User: What surface does this minibinder cover on its target, the UspA domain-containing protein from Catellatospora chokoriensis?

Target: MRGLRWKQCEQPVTALRRAAWHGYLAVIAGLAPALRDVSTPDEQVTAEFAALGAHLHVHAGLWGEDGLRLVAVAARADAMFVAGDRTGSMVLTRALARRLFILSRSTPTRSQGGEDRPRPSGAAG

Starting binder: SDEALFRSIESSFLRLGRKPSSRGIVLDAIRELIESADRKLAEVGDDEKEYFRRAKARAERTFARIERENQ

Predicted starting complex, target first:
Amino acid sequence: MRGLRWKQCEQPVTALRRAAWHGYLAVIAGLAPALRDVSTPDEQVTAEFAALGAHLHVHAGLWGEDGLRLVAVAARADAMFVAGDRTGSMVLTRALARRLFILSRSTPTRSQGGEDRPRPSGAAG
Amino acid sequence: SDEALFRSIESSFLRLGRKPSSRGIVLDAIRELIESADRKLAEVGDDEKEYFRRAKARAERTFARIERENQ
């Protein structure tokens, strides 16, 4: 009787992986090229950071504590860019890509992947 | 949706790929995407392989288009 009950569980896991992959794409297809090309207008780089931040914020609940860290790292990379530290901004941007790629793997969350214990009152997401 | 996201990314690559200053950078990014999609194809279950095959195929077509349009 031990069968696969896959159909109910796959939606949340697939959503988690897909959102992470989409964030990865936003970094490597948008933000990173914009940062590397010094001729990119600052407003375009800022728009890329804003789009990435929005994506991370909307989906952060899927990734738990990792989601909060991603939002914070993206904000810091943005702040470094604003401060004129393009190199530092790019280092953090590559780190974001790496973390998002890892989260998009087939088993990004084990049953106890270091996330906080479920909270009875805080299940609001 | 996935399709809308792919189109948005493809459009961005094509737009940036037309700028001489970013063309090489964009081609490098697409190459990285293709490599990443290949790594995903080696790891993911059958239920996700089609998604990454599509991502890779679109990236390959975009790469070729940028090279051709800017030769």
């Amino acid at each position: 009787m031990r069968g696969l009950r896959w159909k109910q569980c796959e939606q949340p896991v697939t959503a988690l992986r897909r959102a992470a992959w989409h964030g990865y794409l936003a970094v490597i297809a948008g933000l990173a090229p914009a940062l590397r090309d010094v001729s990119t207008p600052d407003e375009q780089v800022t728009a890329e950071f804003a789009a990435l931040g929005a994506h991370l914020h909307v989906h952060a609940g899927l990734w738990g504590e990792d989601g909060l860290r991603l939002v914070a790292v993206a904000a810091r990379a943005d702040a470094m860019f604003v401060a004129g530290d393009r190199t530092g901004s790019m280092v953090l941007t590559r780190a974001l890509a790496r973390r998002l790629f890892i989260l998009s793997r087939s088993t990004p969350t084990r049953s106890q992947g270091g996330e906080d214990r479920p909270r009875p009152s805080g299940a609001a997401g | 949706s996935d399709e809308a996201l792919f189109r948005s990314i493809e459009s961005s690559f094509l737009r940036l790929g037309r700028k001489p200053s970013s063309r090489g950078i964009v081609l490098d990014a697409i190459r990285e995407l293709i490599e990443s999609a290949d790594r995903k194809l080696a790891e993911v279950g059958d239920d996700e392989k089609e998604y990454f095959r599509r991502a890779k195929a679109r990236a390959e077509r975009t790469f070729a288009r940028i090279e051709r349009e800017n030769q």

Reply: The binder's three helices cover a mostly helical patch. Its middle is largely nonpolar, formed by the target's W21, Y24, L25, A29, P33 and F101, and its rim carries R17, R18, R36, D37, R94, S104 and R105. All structures and binding effects here are a model's predictions, not measurements.

User: True or false: D2R, F6I and K40V together would cost the binder some of its binding.

Reply: True, a large loss is predicted. In the starting binder, D2 pairs with the target's R18 and hydrogen-bonds to H22, F6 grazes L25, and K40 lies against W21 and F101 while hydrogen-bonding to S104. The mutant cannot be placed reliably. Charge reversal and lost hydrogen bonds are plausible causes, but their effects cannot be separated.

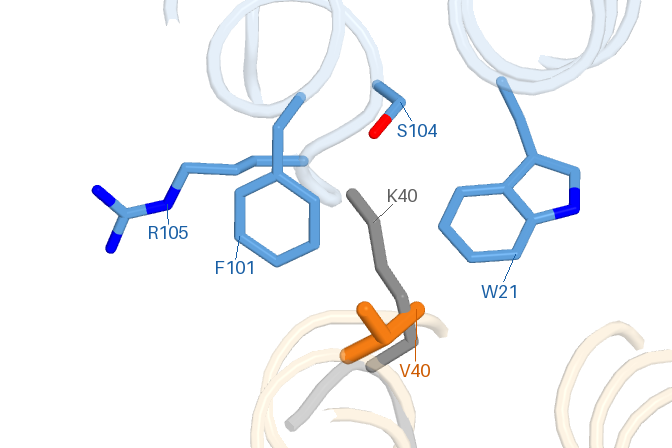
K40V overlaid on the starting pose near W21, F101 and S104, with the old side chain gray, the new one orange and target residues blue. Throughout, dashed lines are the polar contacts of just the one model drawn; only those that persist from model to model count as bonds in the text.

User: Is the combination of D2Q, K40E and D47V tolerated without loss of affinity?

Reply: No, predicted affinity falls sharply, and the pose is uncertain. The binder gives up the charge that pairs with the target's R18 and puts a carboxylate where lysine meets W21 and F101. Its D47 has no lasting target contact to lose. No single substitution can be blamed.

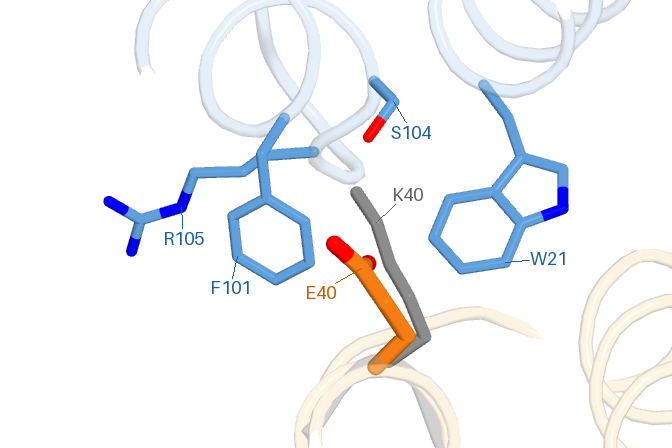
K40E overlaid on the starting pose near the target's W21, F101, S104 and R105.

User: Briefly: D28L and binding?

Reply: It greatly impairs predicted binding. D28, on the binder's second helix, forms a salt bridge with the target's R36. Leucine cannot do that, and no dependable complex emerges, suggesting that the charge pair helps position this helix.

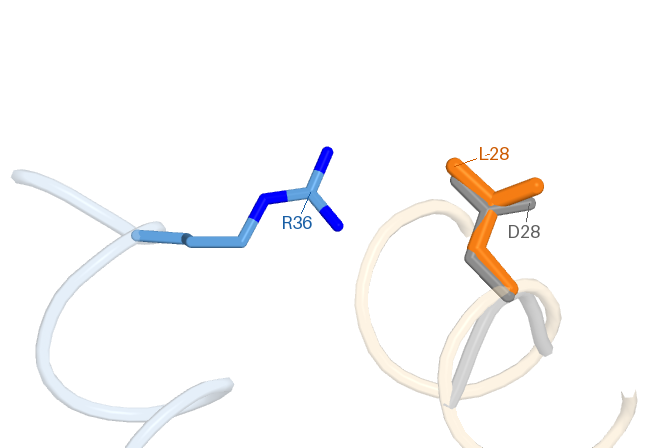
D28L overlaid on the starting pose beside the target's R36.

User: True or false: I25V would weaken binding.

Reply: True, and the computed loss is large. The binder's I25 rests against the target's P33, R36 and D37. Valine is only one carbon smaller, yet the model no longer settles on a pose. Isoleucine's extra reach probably matters here.

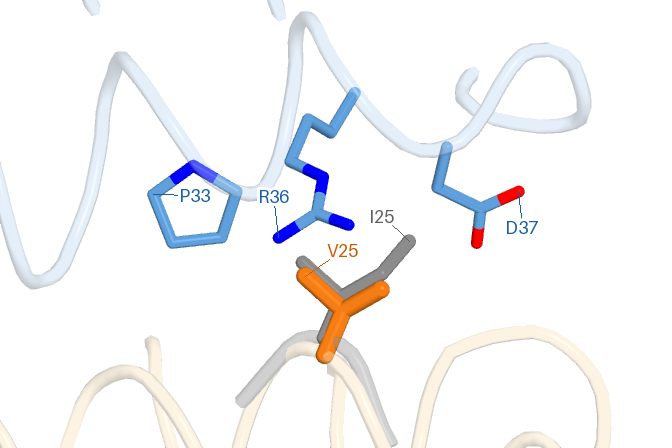
I25V with the target's P33, R36 and D37.

User: Is L16E tolerated?

Reply: No, expected affinity drops steeply. L16, on the binder's first helix, has no steady target contact. Glutamate gains a hydrogen bond to the target's Q44 but brings negative charge close to D37, and the binder's Y51 loses its hydrogen bond to W21. Repulsion may outweigh the new bond.

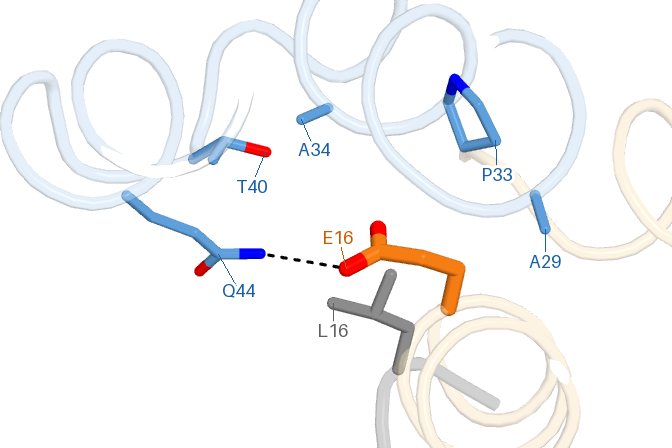
L16E with the target's A29, P33, A34, T40 and Q44.

User: What do F13Y, S36V and K40R together do to binding?

Reply: They severely impair it in the prediction. The binder's F13 covers the target's A29, its S36 nestles among W21, Y24 and F101 with a hydrogen bond to Y24, and its K40 bonds to S104. All three grow larger and valine lacks serine's hydroxyl, but with no trustworthy pose the cause stays open.

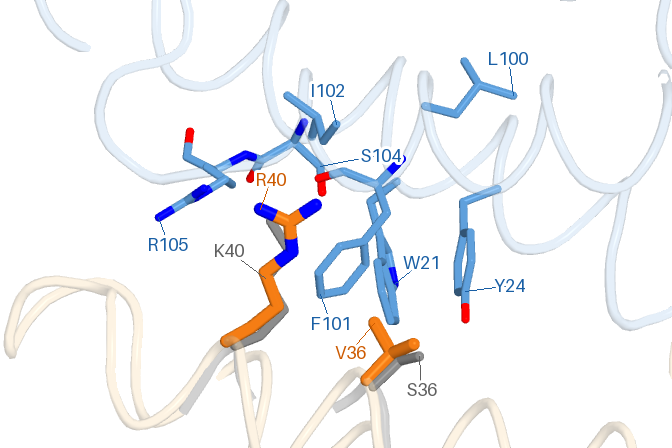
K40R and S36V overlaid on the starting pose near the target's W21, Y24, F101 and S104.

User: True or false: S36I alone would cost some binding.

Reply: True, much of the predicted binding is lost, along with any clear pose. Isoleucine might seem suited to the target's aromatic W21, Y24 and F101, but it is bulkier than serine and cannot hydrogen-bond to Y24. The site appears to need something small and polar, which also fits the mutant containing S36V.

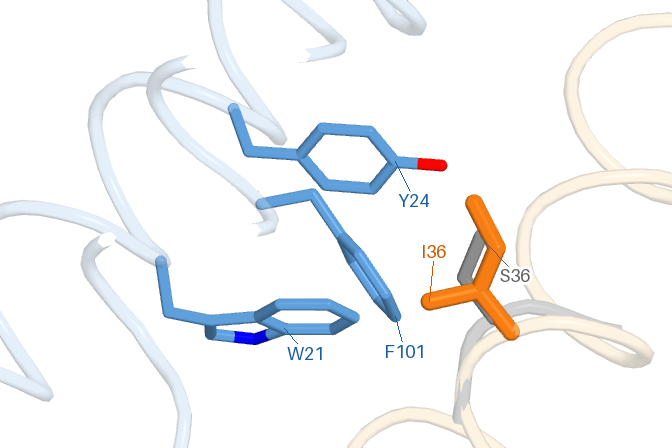
S36I overlaid on the starting pose among the target's W21, Y24 and F101.

User: Does affinity hold with D2Q by itself?

Reply: No, predicted affinity is lower. The binder's aspartate engages the target's R18 and H22, whereas neutral glutamine holds on to neither, so the charge seems useful. The drop is smaller than with K40E and D47V added, implying that one or both of those do further harm.

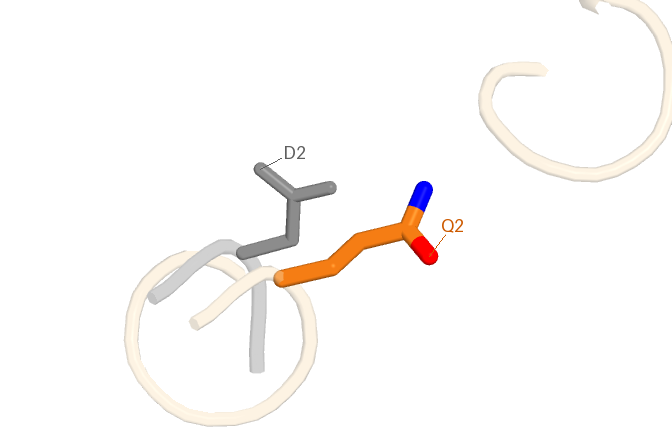
D2Q on the binder, with no target residue near enough to draw.

User: Briefly: S21N and binding?

Reply: It impairs modelled binding. S21, early in the binder's second helix, hydrogen-bonds to the target's D37, and asparagine loses that contact. The binder's S22 picks up a bond to D37, while its E43 trades a salt bridge with R105 for contact with S106. Those shifts apparently fail to compensate.

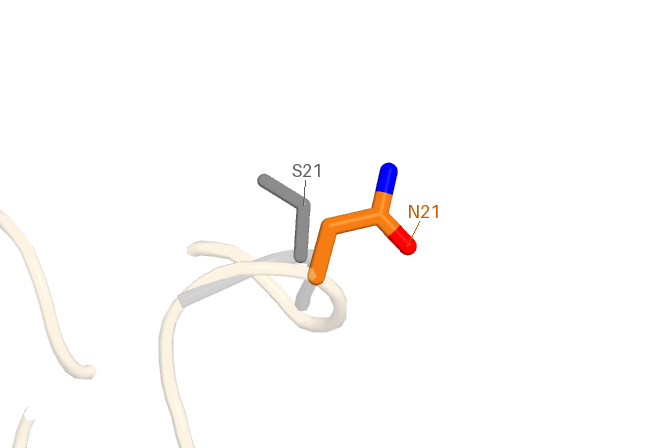
S21N on the binder, with no target residue close enough to show.

User: True or false: F52R would give up some binding.

Reply: True, the predicted penalty is heavy. F52, on the binder's third helix, sits against the target's W21. With arginine there, the binder's placement becomes doubtful, probably because a flexible, charged side chain is a poor replacement for a nonpolar ring.

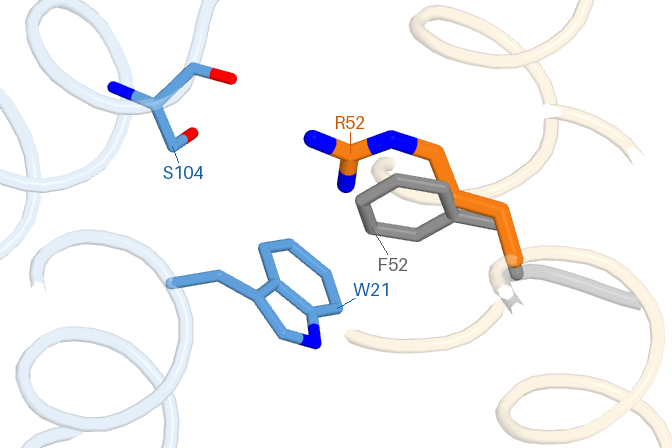
F52R overlaid on the starting pose near the target's W21 and S104.

User: Is K19S tolerated without loss of affinity?

Reply: No, computed affinity declines. From a loop in the binder, K19 forms a salt bridge with the target's D37, which serine only brushes. The binder's K40 also loses contact with F101. A long, positive side chain seems better suited to this acidic spot.

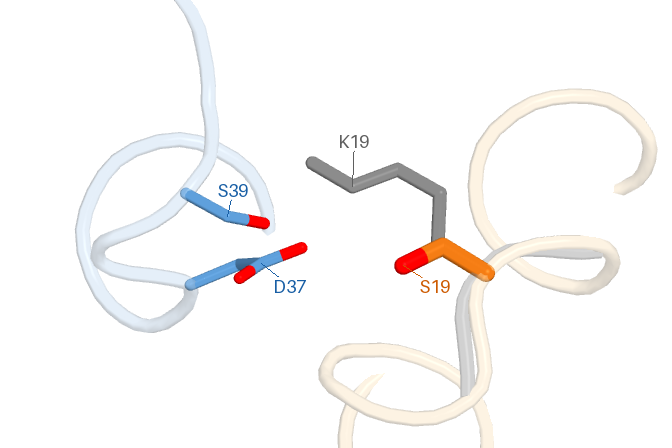
K19S with the target's D37 and S39.

User: How do I9M, K19H and Y51I together affect binding?

Reply: They are predicted to weaken it greatly. The binder's I9 contacts the target's L25 and A29, K19 pairs with D37, and Y51 lies against R18 and W21 while hydrogen-bonding to W21 and H22. Histidine is mostly neutral and isoleucine has no hydroxyl, but the mutant yields no credible pose to show which substitution matters.

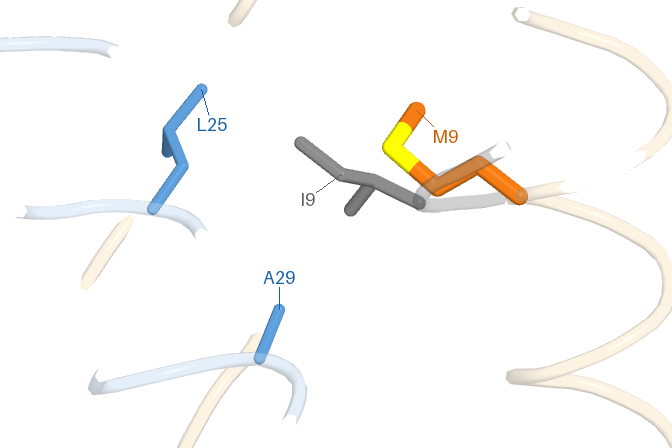
I9M overlaid on the starting pose beside the target's L25 and A29.

User: True or false: I9V would cost some binding.

Reply: False, it gains predicted binding, and this mutant becomes the running best. Valine on the binder's first helix keeps isoleucine's contacts with the target's L25 and A29, and the binder's S22 gains a hydrogen bond to D37. The smaller side chain may let the binder settle better, though the contacts do not establish that.

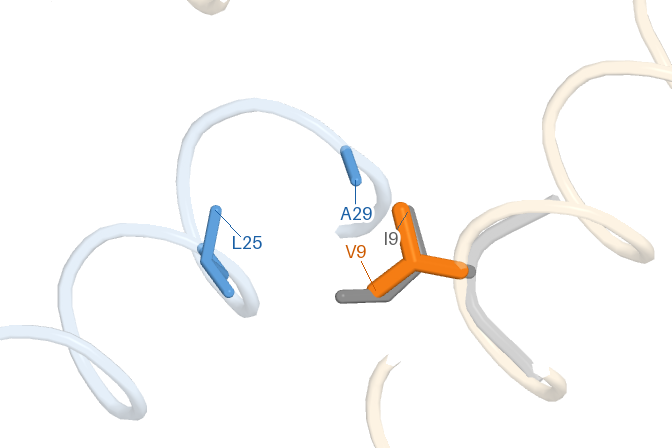
I9V with the target's L25 and A29.

User: Is V44E tolerated on top of I9V?

Reply: Yes, with predicted affinity about unchanged, so it is not carried forward. The binder's loop residue V44 only skims the target's S106. Glutamate adds a salt bridge to R17 and hydrogen bonds to S106, while the bond from the binder's S22 to D37 disappears. The changes may cancel, and polar contacts near water often bring little net gain.

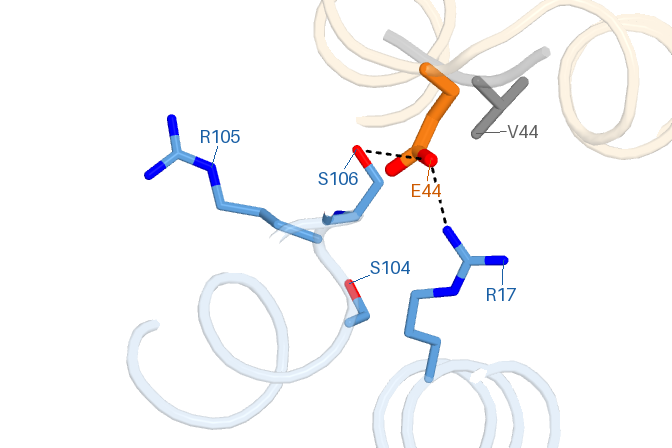
V44E with the target's R17, S104, R105 and S106.

User: Briefly: K40Q and binding?

Reply: It greatly improves predicted binding and joins I9V in the running best. Like lysine, the binder's glutamine lies against the target's W21 and F101 and hydrogen-bonds to the backbone and side chain of S104. With so little change in contacts, the gain may come from removing a positive charge beside those rings and near R105. Valine, glutamate and arginine here come only with other substitutions, so they offer no clean comparison.

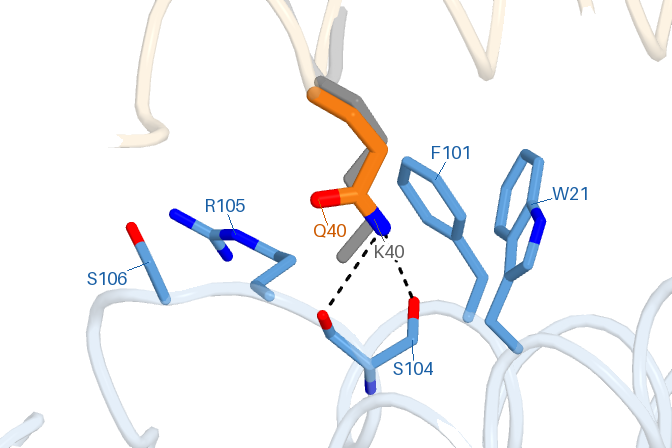
K40Q with the target's W21, F101, S104, R105 and S106.

User: True or false: adding L16H, K19R and A55L would cost some binding.

Reply: False, predicted binding improves, and all three enter the running best. The binder's L16 by now touches the target's P33, and histidine extends that to A34 without glutamate's negative charge. Leucine at 55 reaches W21 and L25, where alanine has no steady contact. Arginine at 19 gives up lysine's salt bridge to D37 and hydrogen bond to S39 for light contacts along that loop, and the binder's S21 also loses a bond to S39. Added packing could explain the gain, but no substitution can be credited alone.

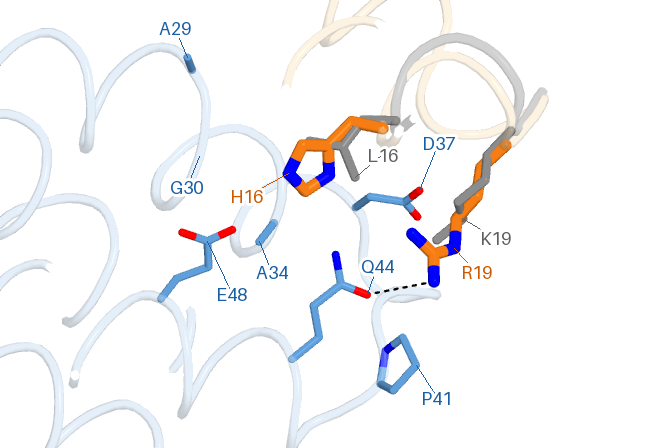
L16H and K19R near the target's A29, A34, D37, P41 and Q44.

User: Is L33F tolerated without loss of affinity?

Reply: No, modelled affinity falls a long way. L33, on the binder's second helix, contacts the target's L25. Phenylalanine touches W21 as well, but the binder's L55 loses L25, and a new salt bridge from its R19 to D37 does not rescue the mutant. The ring probably crowds a space that is already filled.

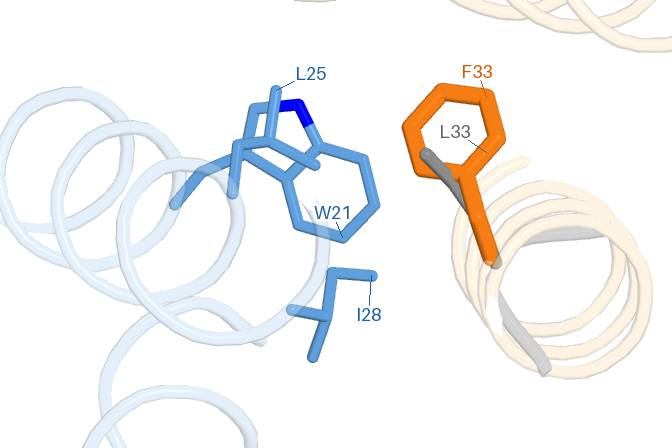
L33F with the target's W21, L25 and I28.

User: Briefly: L33Y, Q40M and E48V together, and binding?

Reply: They badly impair predicted binding and leave the pose unresolved. The binder again places a ring where leucine meets the target's L25. Methionine cannot reproduce glutamine's hydrogen bonds to S104, and valine cannot keep E48's salt bridges to R17 and R18. Any of these could contribute.

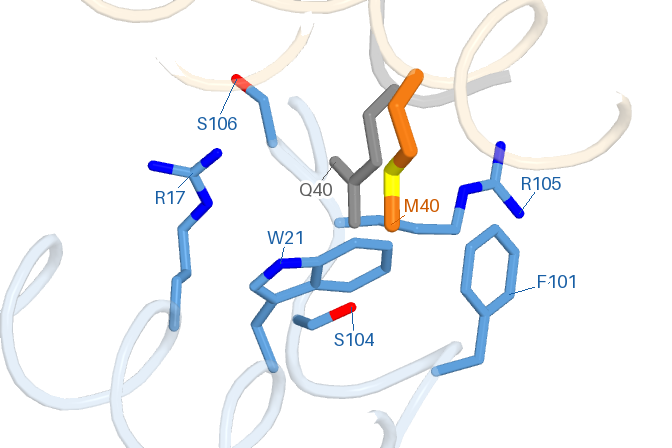
Q40M overlaid on the running best's pose near the target's W21, F101, S104 and R105.

User: Which design comes out best overall?

Reply: The one carrying I9V, L16H, K19R, K40Q and A55L. It is predicted to bind far better than the starting design, with a confidently modelled interface.

Final binder: SDEALFRSVESSFLRHGRRPSSRGIVLDAIRELIESADRQLAEVGDDEKEYFRRLKARAERTFARIERENQ

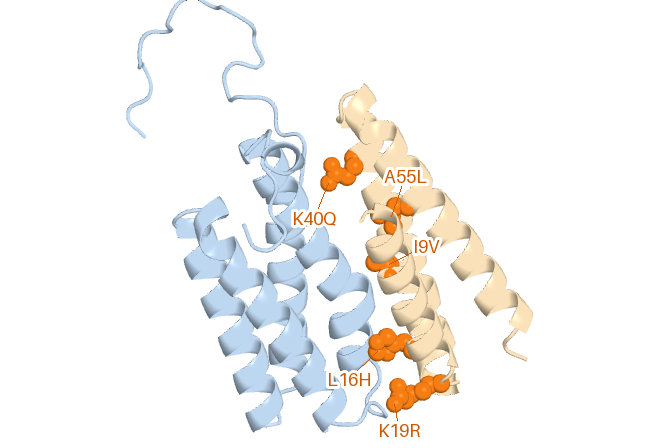
The final complex, with the target pale blue, the binder pale orange and side chains that differ from the start as orange spheres.

User: What does this target want from a binder?

Reply: The predictions favor closely fitted nonpolar side chains over the target's W21, L25, A29 and P33. On the binder, that means valine at 9, isoleucine at 25, leucine at 33 and phenylalanine at 52. F13, H16, Y51 and L55 add packing, though their individual worth is untested. Beside the target's aromatic rings, the predictions favor a small serine at binder position 36, bonding to Y24, and a neutral glutamine at 40, bonding to S104.

At the rim, they favor acidic binder residues facing the target's arginines, most clearly at 2 and 28, with E32, E43 and E48 following the same pattern. Near the target's D37, they favor serine at binder position 21 and a long, basic side chain at 19.

The things to avoid in the binder are negative charge at 16, extra bulk at 33 or 36, a shorter side chain at 25 and arginine at 52. Extra contacts alone do not ensure better predicted binding.